# An antibody Fv against ribosome-binding factor A

A phenylalanine projects from a helix of clostridial ribosome-binding factor A, with a glutamate one turn along and a methionine-bearing loop alongside. This is the surface our antibody Fv addresses.

Target sequence: MAVIESEFKKALSEVISEMKDPRISGMTSVTRIEISRDLSCAKAYISVYDDEKKKKSTFETLAHAEHFIKNEIGSKISIRRLPEIRFIPDYSIEYGSRINELLKKV

Starting design: VH: EVQLVESGGGLVQPGGSLRLSCAASGFTLSDYKMHWVRQAPGKGLEWVGWIASEYYATNYADSVKGRFTISADTSKNTAYLQMNSLRAEDTAVYYCARGGKARSRSASGSNKLDYWGQGTLVTVSS VL: DIQMTQSPSSLSASVGDRVTITCRASQDIRRFLAWYQQKPGKAPKLLIYSASSLQSGVPSRFSGSGSGTDFTLTISSLQPEDFATYYCQQTRNPPFTFGQGTKVEIK

In silico complex, binder last:
Amino acid sequence: MAVIESEFKKALSEVISEMKDPRISGMTSVTRIEISRDLSCAKAYISVYDDEKKKKSTFETLAHAEHFIKNEIGSKISIRRLPEIRFIPDYSIEYGSRINELLKKV
Amino acid sequence: EVQLVESGGGLVQPGGSLRLSCAASGFTLSDYKMHWVRQAPGKGLEWVGWIASEYYATNYADSVKGRFTISADTSKNTAYLQMNSLRAEDTAVYYCARGGKARSRSASGSNKLDYWGQGTLVTVSS
Amino acid sequence: DIQMTQSPSSLSASVGDRVTITCRASQDIRRFLAWYQQKPGKAPKLLIYSASSLQSGVPSRFSGSGSGTDFTLTISSLQPEDFATYYCQQTRNPPFTFGQGTKVEIK
Repeated sequence: MAVIESEFKKALSEVISEMKDPRISGMTSVTRIEISRDLSCAKAYISVYDDEKKKKSTFETLAHAEHFIKNEIGSKISIRRLPEIRFIPDYSIEYGSRINELLKKV
Repeated sequence: EVQLVESGGGLVQPGGSLRLSCAASGFTLSDYKMHWVRQAPGKGLEWVGWIASEYYATNYADSVKGRFTISADTSKNTAYLQMNSLRAEDTAVYYCARGGKARSRSASGSNKLDYWGQGTLVTVSS
Repeated sequence: DIQMTQSPSSLSASVGDRVTITCRASQDIRRFLAWYQQKPGKAPKLLIYSASSLQSGVPSRFSGSGSGTDFTLTISSLQPEDFATYYCQQTRNPPFTFGQGTKVEIK
């Protein structure tokens, strides 16, 4: 599972980088992939470092393009079943930056 | 009937620019990946890049990356290849070709090139 | 990048001959392989996709086989209209590279 999740993460990152949609933030990164054991579902955790309007448009655009993204990943990796992709916000990088800024004021 | 018609080829000096057009008819261009393939005189086929205009997605061969830009105007059902910083080795017949459906639920066959235009010649020479 | 190597570079054959062209990928491309026919002064024409699937309108004398790295295009009984150059293309990962071509000539 860890090998497949790593390959999926790399492939997804490549596909997103190829999409020049102005509604997708240029500060978008795939941080983690969780794939169900039956390969029916992939949770893709996405960090977006941008304002709230751009974050919302990024996730809406990725969700709308799910079938295209899934097909592009399918040509890049060898996987028994190509999962449906759910794009989930990951705030960990942004949260860490906010914490560091607060600590500097101490 | 599916047709692709390239235009815009011609003679250009090294370092120059040229824009090729690929007018599509018989299908909606944005439903498909659209590819560019070139063939230097007397040589084999070389893949240049593709666009899936519905998703603003593009991809390019390393030999043209940074110099060529693929775009589309869906209202005109037309794809474009903008070629900048042209070199002698870019001399070729340029074909546009229709790939697989961009929104298909199947990954297989998504990059086959089932319909091709007639090609347009680009000559880069002093 | 995935390199595609065709064999032979050219061949001479007579009408009615069985012709076999091979294509080798530098790495695993599963079944993501297409075959094209090109006649002088014309655009390429798709014959086979996904290694063995016959494109609509292509005569059944054309067949493809293989997976992984080794692939074959076969023309079971060569016809006068089959004298052309043939290209394989890997369709797995960009850049979607072509083989160098195989010219099939009349003997």

All structures and binding outcomes here are computed predictions, and none has been measured. Numbering runs sequentially along each chain, without an antibody scheme. Binder residues carry VH or VL; unprefixed residues belong to the target.

At the start, VH W50, VH A52, VH Y55 and VH A57 of CDR-H2 surround that phenylalanine, F68, while VH K33 forms a salt bridge with E72. CDR-H3 reaches N71 and G74, and the VL loops cover the helix end around S75. Each mutant is compared with the working design, the best one so far.

## VH Y55V

Would VH Y55V tighten or loosen the grip on the target?

Result: Loosen it greatly, by prediction. The tyrosine lies against A65 and F68; with valine, the complex cannot be modelled reliably. A short, branched side chain probably cannot cover the same surface. We keep the starting design.

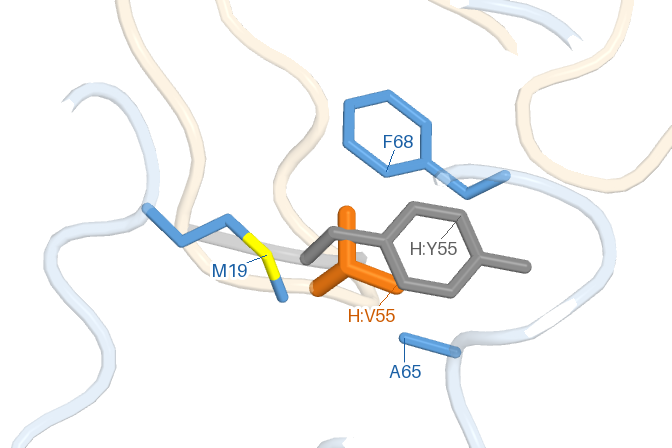
VH Y55V near M19, A65 and F68, with the old side chain gray, the new one orange and target residues blue. Dashes in these pictures mark polar contacts in a single prediction; some don't hold up in repeat predictions, and the text doesn't count them.

## VH A102I

Predict the consequence of VH A102I for target engagement.

Result: Probably stronger engagement. In CDR-H3, alanine grazes F68 and N71, and isoleucine grazes H67 and F68. Elsewhere, VH Y55 gains contact with M19, and the VH E54 backbone hydrogen-bonds to R23. Hydrogen bonds from VH N59 to E18 and VL R30 to I77 disappear, as does VH A107's packing against G74. The benefit may come from resettling the interface. VH A102I joins the working design.

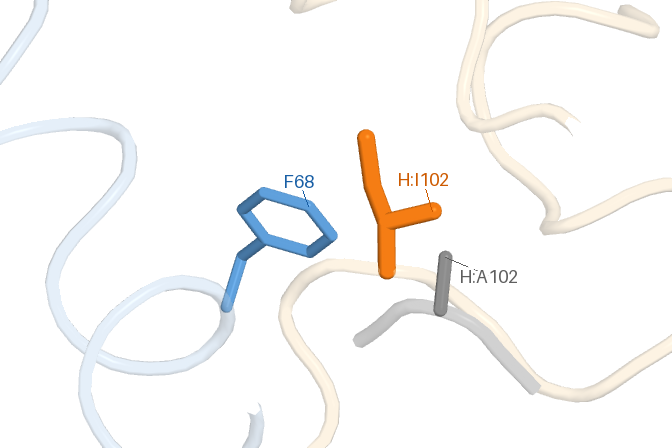
VH A102I beside F68.

## VH G109Y

Can we order VH G109Y without worrying about losing binding?

Result: No, binding likely drops. This CDR-H3 glycine has no lasting contact, whereas tyrosine rests against N71. VH T58 and VH N59 gain hydrogen bonds to E18, but the VH E54 backbone loses R23. Added contacts need not help, and perhaps the loop needs glycine's flexibility.

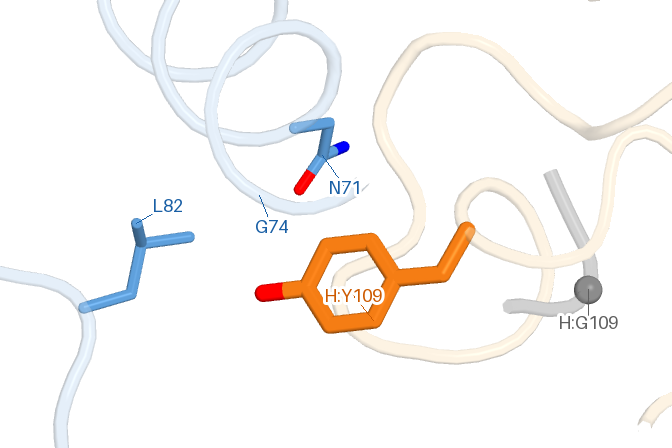
VH G109Y with N71, G74 and L82, the old binder overlaid on the new pose.

## VH I102D

After VH I102D, does the Fv bind more or less avidly?

Result: Less avidly, the prediction says. Aspartate still grazes F68, but no longer H67. VH E54 gains a hydrogen bond to H64, while both contacts that arrived with isoleucine vanish. A hydrophobic side chain plausibly suits this aromatic neighbourhood better than a charge.

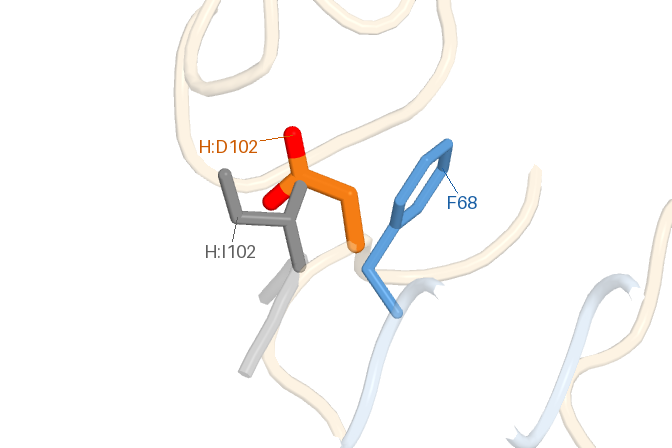
VH I102D next to F68.

## VH W50Y, VH E54Q and VH Y55F

Would these CDR-H2 mutations together tighten or loosen the grip?

Result: Loosen it sharply, we predict. VH W50Y trades packing against F68 and E72 for a hydrogen bond to E72. VH E54Q keeps the backbone bond to R23 but gives up the salt bridge. VH Y55F keeps its packing but loses hydrogen bonding to H64. Any of these could contribute.

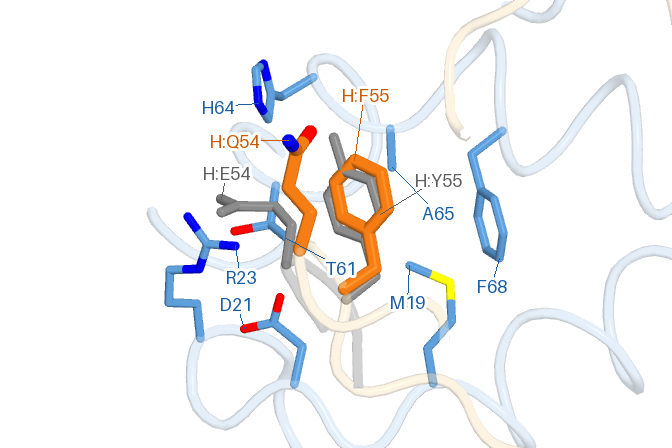
VH Y55F and VH E54Q amid M19, D21, R23, T61, H64, A65 and F68.

## VH R105T

What should VH R105T do to target engagement?

Result: Probably weaken it. From CDR-H3, arginine lies against H67, hydrogen-bonds to it and forms a salt bridge with E84. Threonine, short and neutral, holds neither residue. A new hydrogen bond from VL R92 to S78 apparently does not compensate.

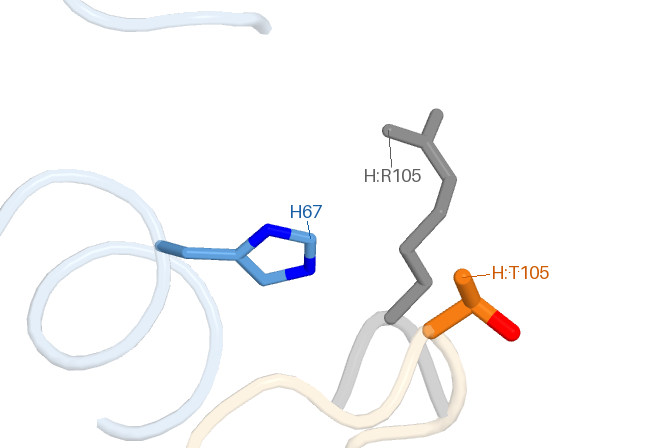
VH R105T near H67, the old binder overlaid on the new pose.

## VH Y55D, VH A107R and VL R92T

Is this combination safe to order without losing binding?

Result: No, binding likely drops steeply, and no dependable complex emerges. Beforehand, VH A107 only brushes N71 and VL R92 only brushes S75, while VH Y55 spans M19, H64, A65 and F68. Placing a charge in that largely nonpolar patch is the natural suspect, though the mutations are not separated.

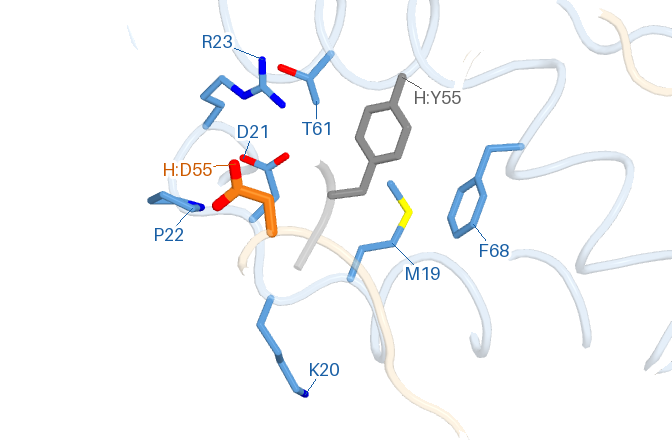
VH Y55D overlaid on the earlier design's pose, with M19, K20, D21, P22, R23, T61 and F68.

## VH Y55F

With VH Y55F alone, is binding more or less avid?

Result: Less avid, in the model. The ring keeps its packing partners, but without the hydroxyl its hydrogen bonds to H64's side chain and backbone go. VH E54 and VH R103 bond to H64 instead, and VH W50 loses F68. Set beside valine, this suggests that both ring and hydroxyl matter.

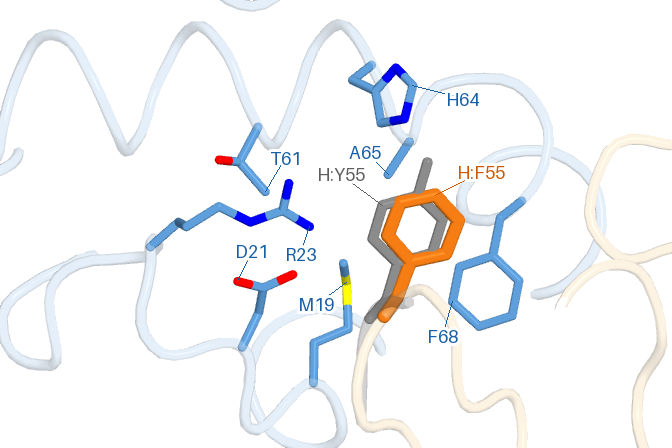
VH Y55F among M19, D21, R23, T61, H64, A65 and F68.

## VL N93S

Does VL N93S tighten or loosen the grip?

Result: Tighten it, by prediction. Asparagine and serine both sit against S75 from CDR-L3, but neighbouring VL R92 now hydrogen-bonds to the G74 backbone. The mutation may help that arginine reach the helix end, where free carbonyls welcome donors. We carry it forward.

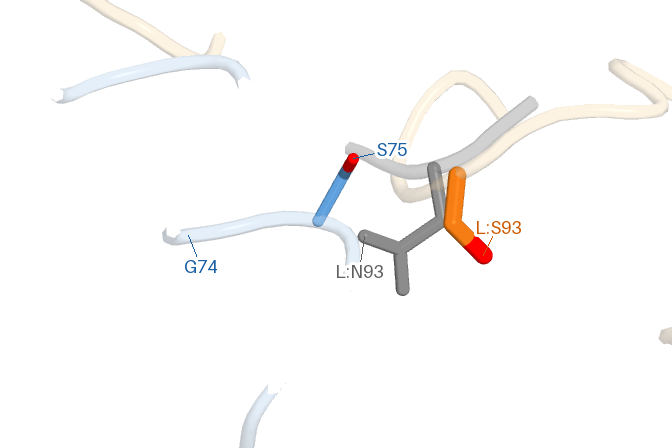
VL N93S beside G74 and S75.

## VH A57S, VH A107G and VL R31N

Predict how this set affects engagement.

Result: Probably stronger engagement. VH S57 contacts M19 and F68 as alanine does, VH 107 still brushes N71, and VL 31 in CDR-L1 stays out of regular contact. The contacts do not explain the gain, and no single mutation can claim it. All three enter the working design.

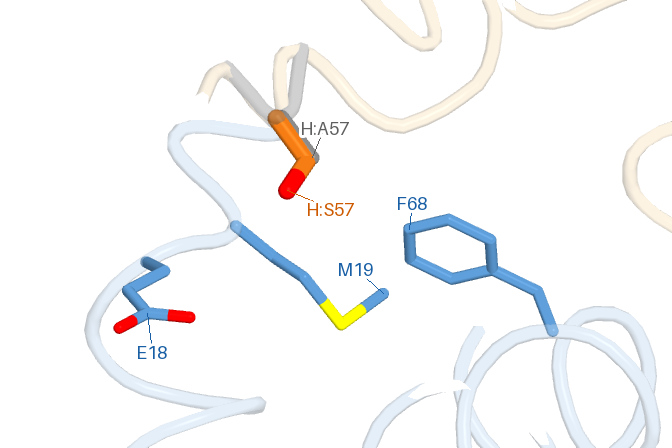
VH A57S with E18, M19 and F68.

## VH K33Y

Can we order VH K33Y and expect to keep binding?

Result: No, a large drop is predicted. In CDR-H1, tyrosine replaces the salt bridge to E72 with a hydrogen bond and packs against F68 and E72. Meanwhile VH W50 loses F68, and VH E54 loses its salt bridge to R23. E72 seems to favor a positive partner, and another ring may crowd the tryptophan.

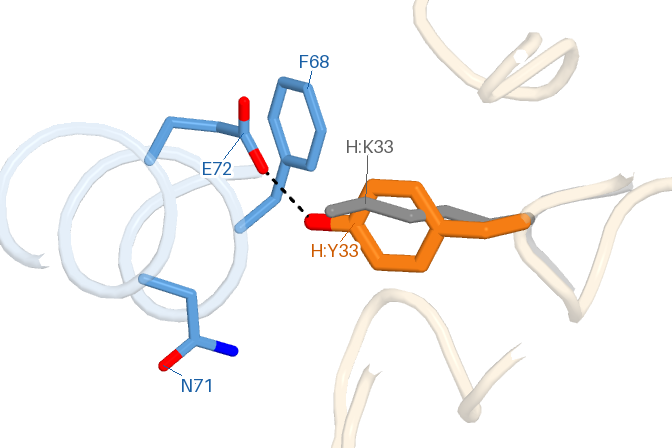
VH K33Y facing F68, N71 and E72.

## VL S93Y

After VL S93Y, does the Fv bind more or less avidly?

Result: Apparently neither; predicted binding looks unchanged. Tyrosine rests against S75 just as serine does. There is evidently room for a ring, so small size alone cannot explain serine's advantage over asparagine. Serine stays.

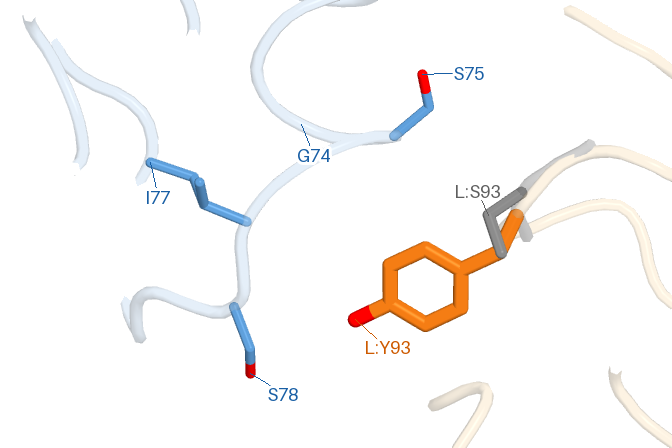
VL S93Y near G74, S75, I77 and S78.

## VH Y55L, VH Y56N and VL P94L

Would this trio tighten or loosen the grip?

Result: Loosen it severely, we predict, leaving no trustworthy pose. Gone are the VH Y55 ring and hydroxyl, the VH Y56 ring lying along K20, D21 and P22, and a CDR-L3 proline that skims S75. Losing adjacent aromatics is a plausible cause, but blame cannot be apportioned.

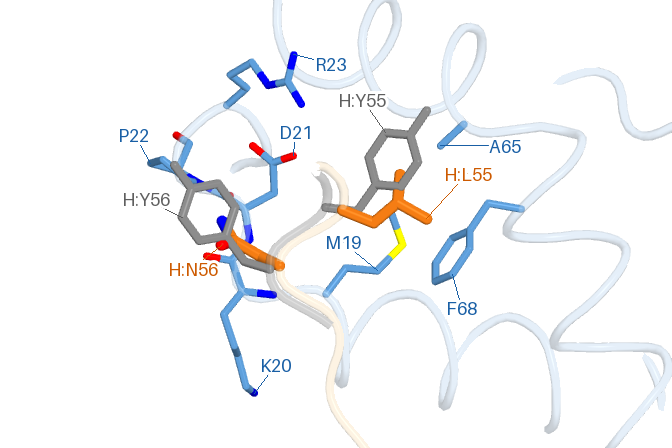
VH Y55L and VH Y56N overlaid on the earlier design's pose, with M19, K20, D21, P22, R23, A65 and F68.

## VH Y55S, VH S57E and VH S104L

What follows for engagement if we combine these mutations?

Result: Probably far weaker engagement, with no credible complex to inspect. The mutant shrinks VH Y55, puts a charge where VH S57 meets M19 and F68, and alters VH S104, whose backbone bonds to N71. The first two seem ill suited to a nonpolar patch, though neither is isolated.

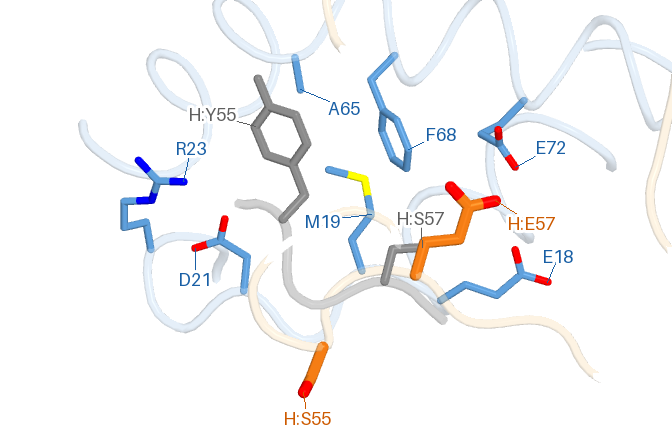
VH Y55S and VH S57E overlaid on the earlier design's pose, with E18, M19, D21, R23, A65, F68 and E72.

## VH G107S

Can we order VH G107S without worrying about binding?

Result: Yes, predicted binding holds about steady. Either residue only brushes N71, so this CDR-H3 position appears peripheral. With no clear gain, we retain glycine.

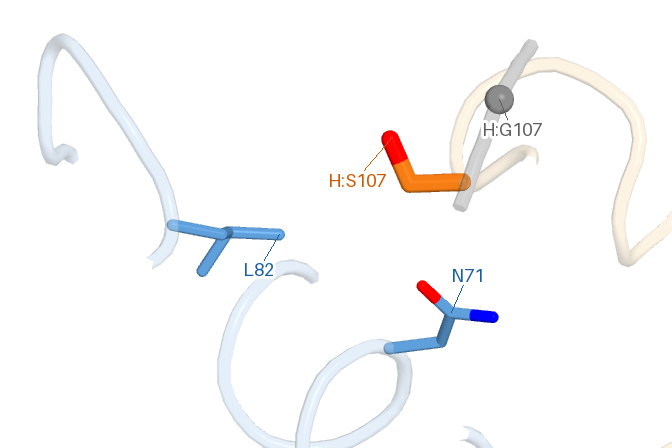
VH G107S near N71 and L82.

## VH Y56F

Does VH Y56F make binding more or less avid?

Result: Apparently neither, in the model. Phenylalanine preserves the backbone-to-backbone hydrogen bond with K20 and the packing along K20, D21 and P22. Unlike its neighbour's, this tyrosine's hydroxyl seems dispensable. The working design is unchanged.

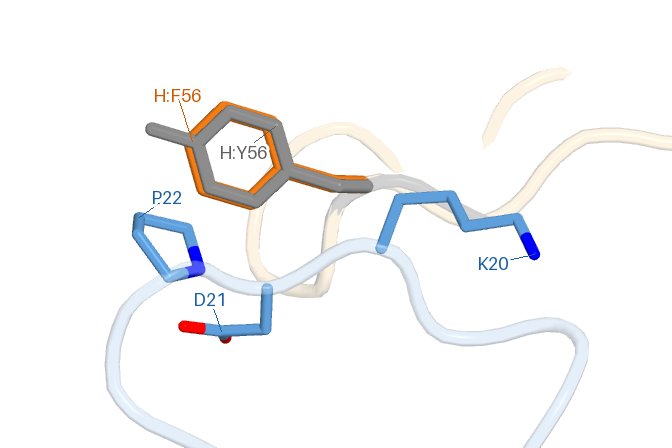
VH Y56F against K20, D21 and P22.

## VH S57V, VH T58L and VH R103Y

Would these mutations tighten or loosen the grip?

Result: Loosen it greatly, by prediction; the Fv cannot be placed reliably. In the working design, VH S57 sits against M19 and F68, VH T58 skims E18, and VH R103 leans on H64. Valine may crowd a spot that accepts alanine and serine, but the other mutations could equally be responsible.

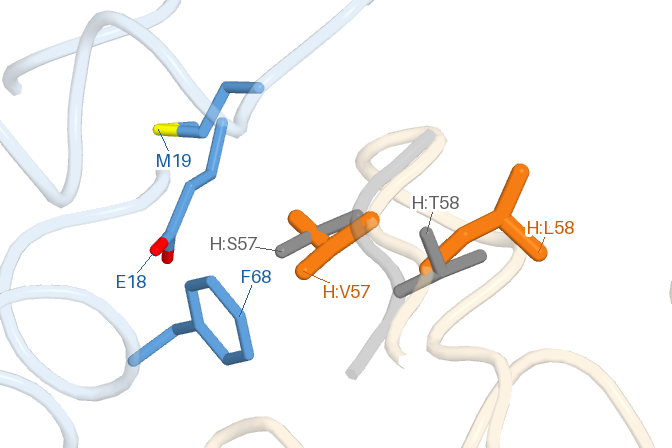
VH S57V and VH T58L with E18, M19 and F68.

## VL R92Y

Predict the consequence of VL R92Y for engagement.

Result: Probably little change. Arginine's hydrogen bonds to the G74 and I77 backbones give way to a glancing contact with S75. VL S93 switches from packing against S75 to bonding with its backbone, which may offset the loss. Arginine stays.

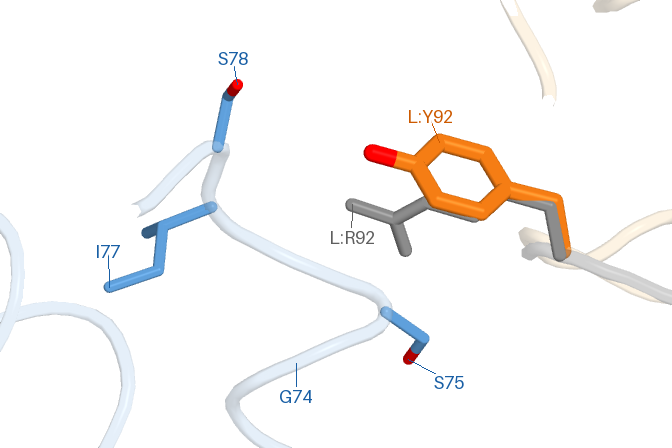
VL R92Y beside G74, S75, I77 and S78.

## The final design

The best design overall carries VH A57S, VH A102I, VH A107G, VL R31N and VL N93S. It is predicted to bind far better than the start, with a confidently modelled interface.

Final sequence: VH: EVQLVESGGGLVQPGGSLRLSCAASGFTLSDYKMHWVRQAPGKGLEWVGWIASEYYSTNYADSVKGRFTISADTSKNTAYLQMNSLRAEDTAVYYCARGGKIRSRSGSGSNKLDYWGQGTLVTVSS VL: DIQMTQSPSSLSASVGDRVTITCRASQDIRNFLAWYQQKPGKAPKLLIYSASSLQSGVPSRFSGSGSGTDFTLTISSLQPEDFATYYCQQTRSPPFTFGQGTKVEIK

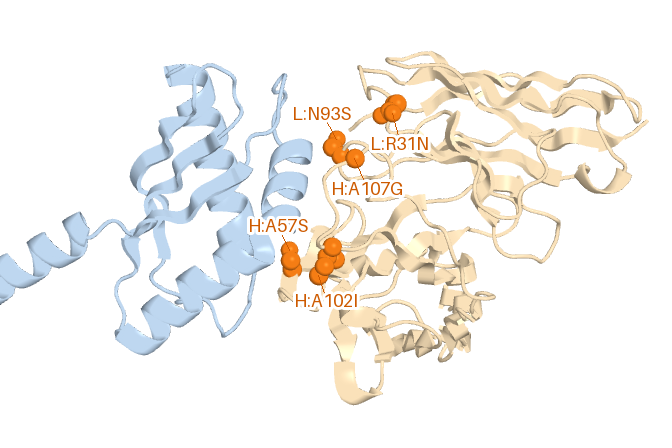
The whole final complex, with the target pale blue, the binder pale orange and side chains that differ from the start as orange spheres.

## What does this target want?

The predictions favor an interface built around F68 and M19. VH Y55 is central, with a ring to cover them and a hydroxyl for H64. Around it, they favor retaining VH W50 against F68 and E72, small residues at VH 52 and VH 57, and a tyrosine or phenylalanine at VH 56 along the K20–P22 loop.

They also favor complementary charges: VH K33 for E72, VH E54 for R23, and VH R105, which can reach H67 and E84. In CDR-H3, isoleucine outperforms alanine and aspartate at VH 102, and glycine outperforms tyrosine at VH 109.

The edges look more forgiving. VH 107 accepts glycine or serine, VL 92 arginine or tyrosine, and VL 93 serine or tyrosine, with serine preferred to asparagine.

The predictions argue against replacing VH Y55, bringing a negative charge beside F68, or trading a salt bridge for extra aromatic contact.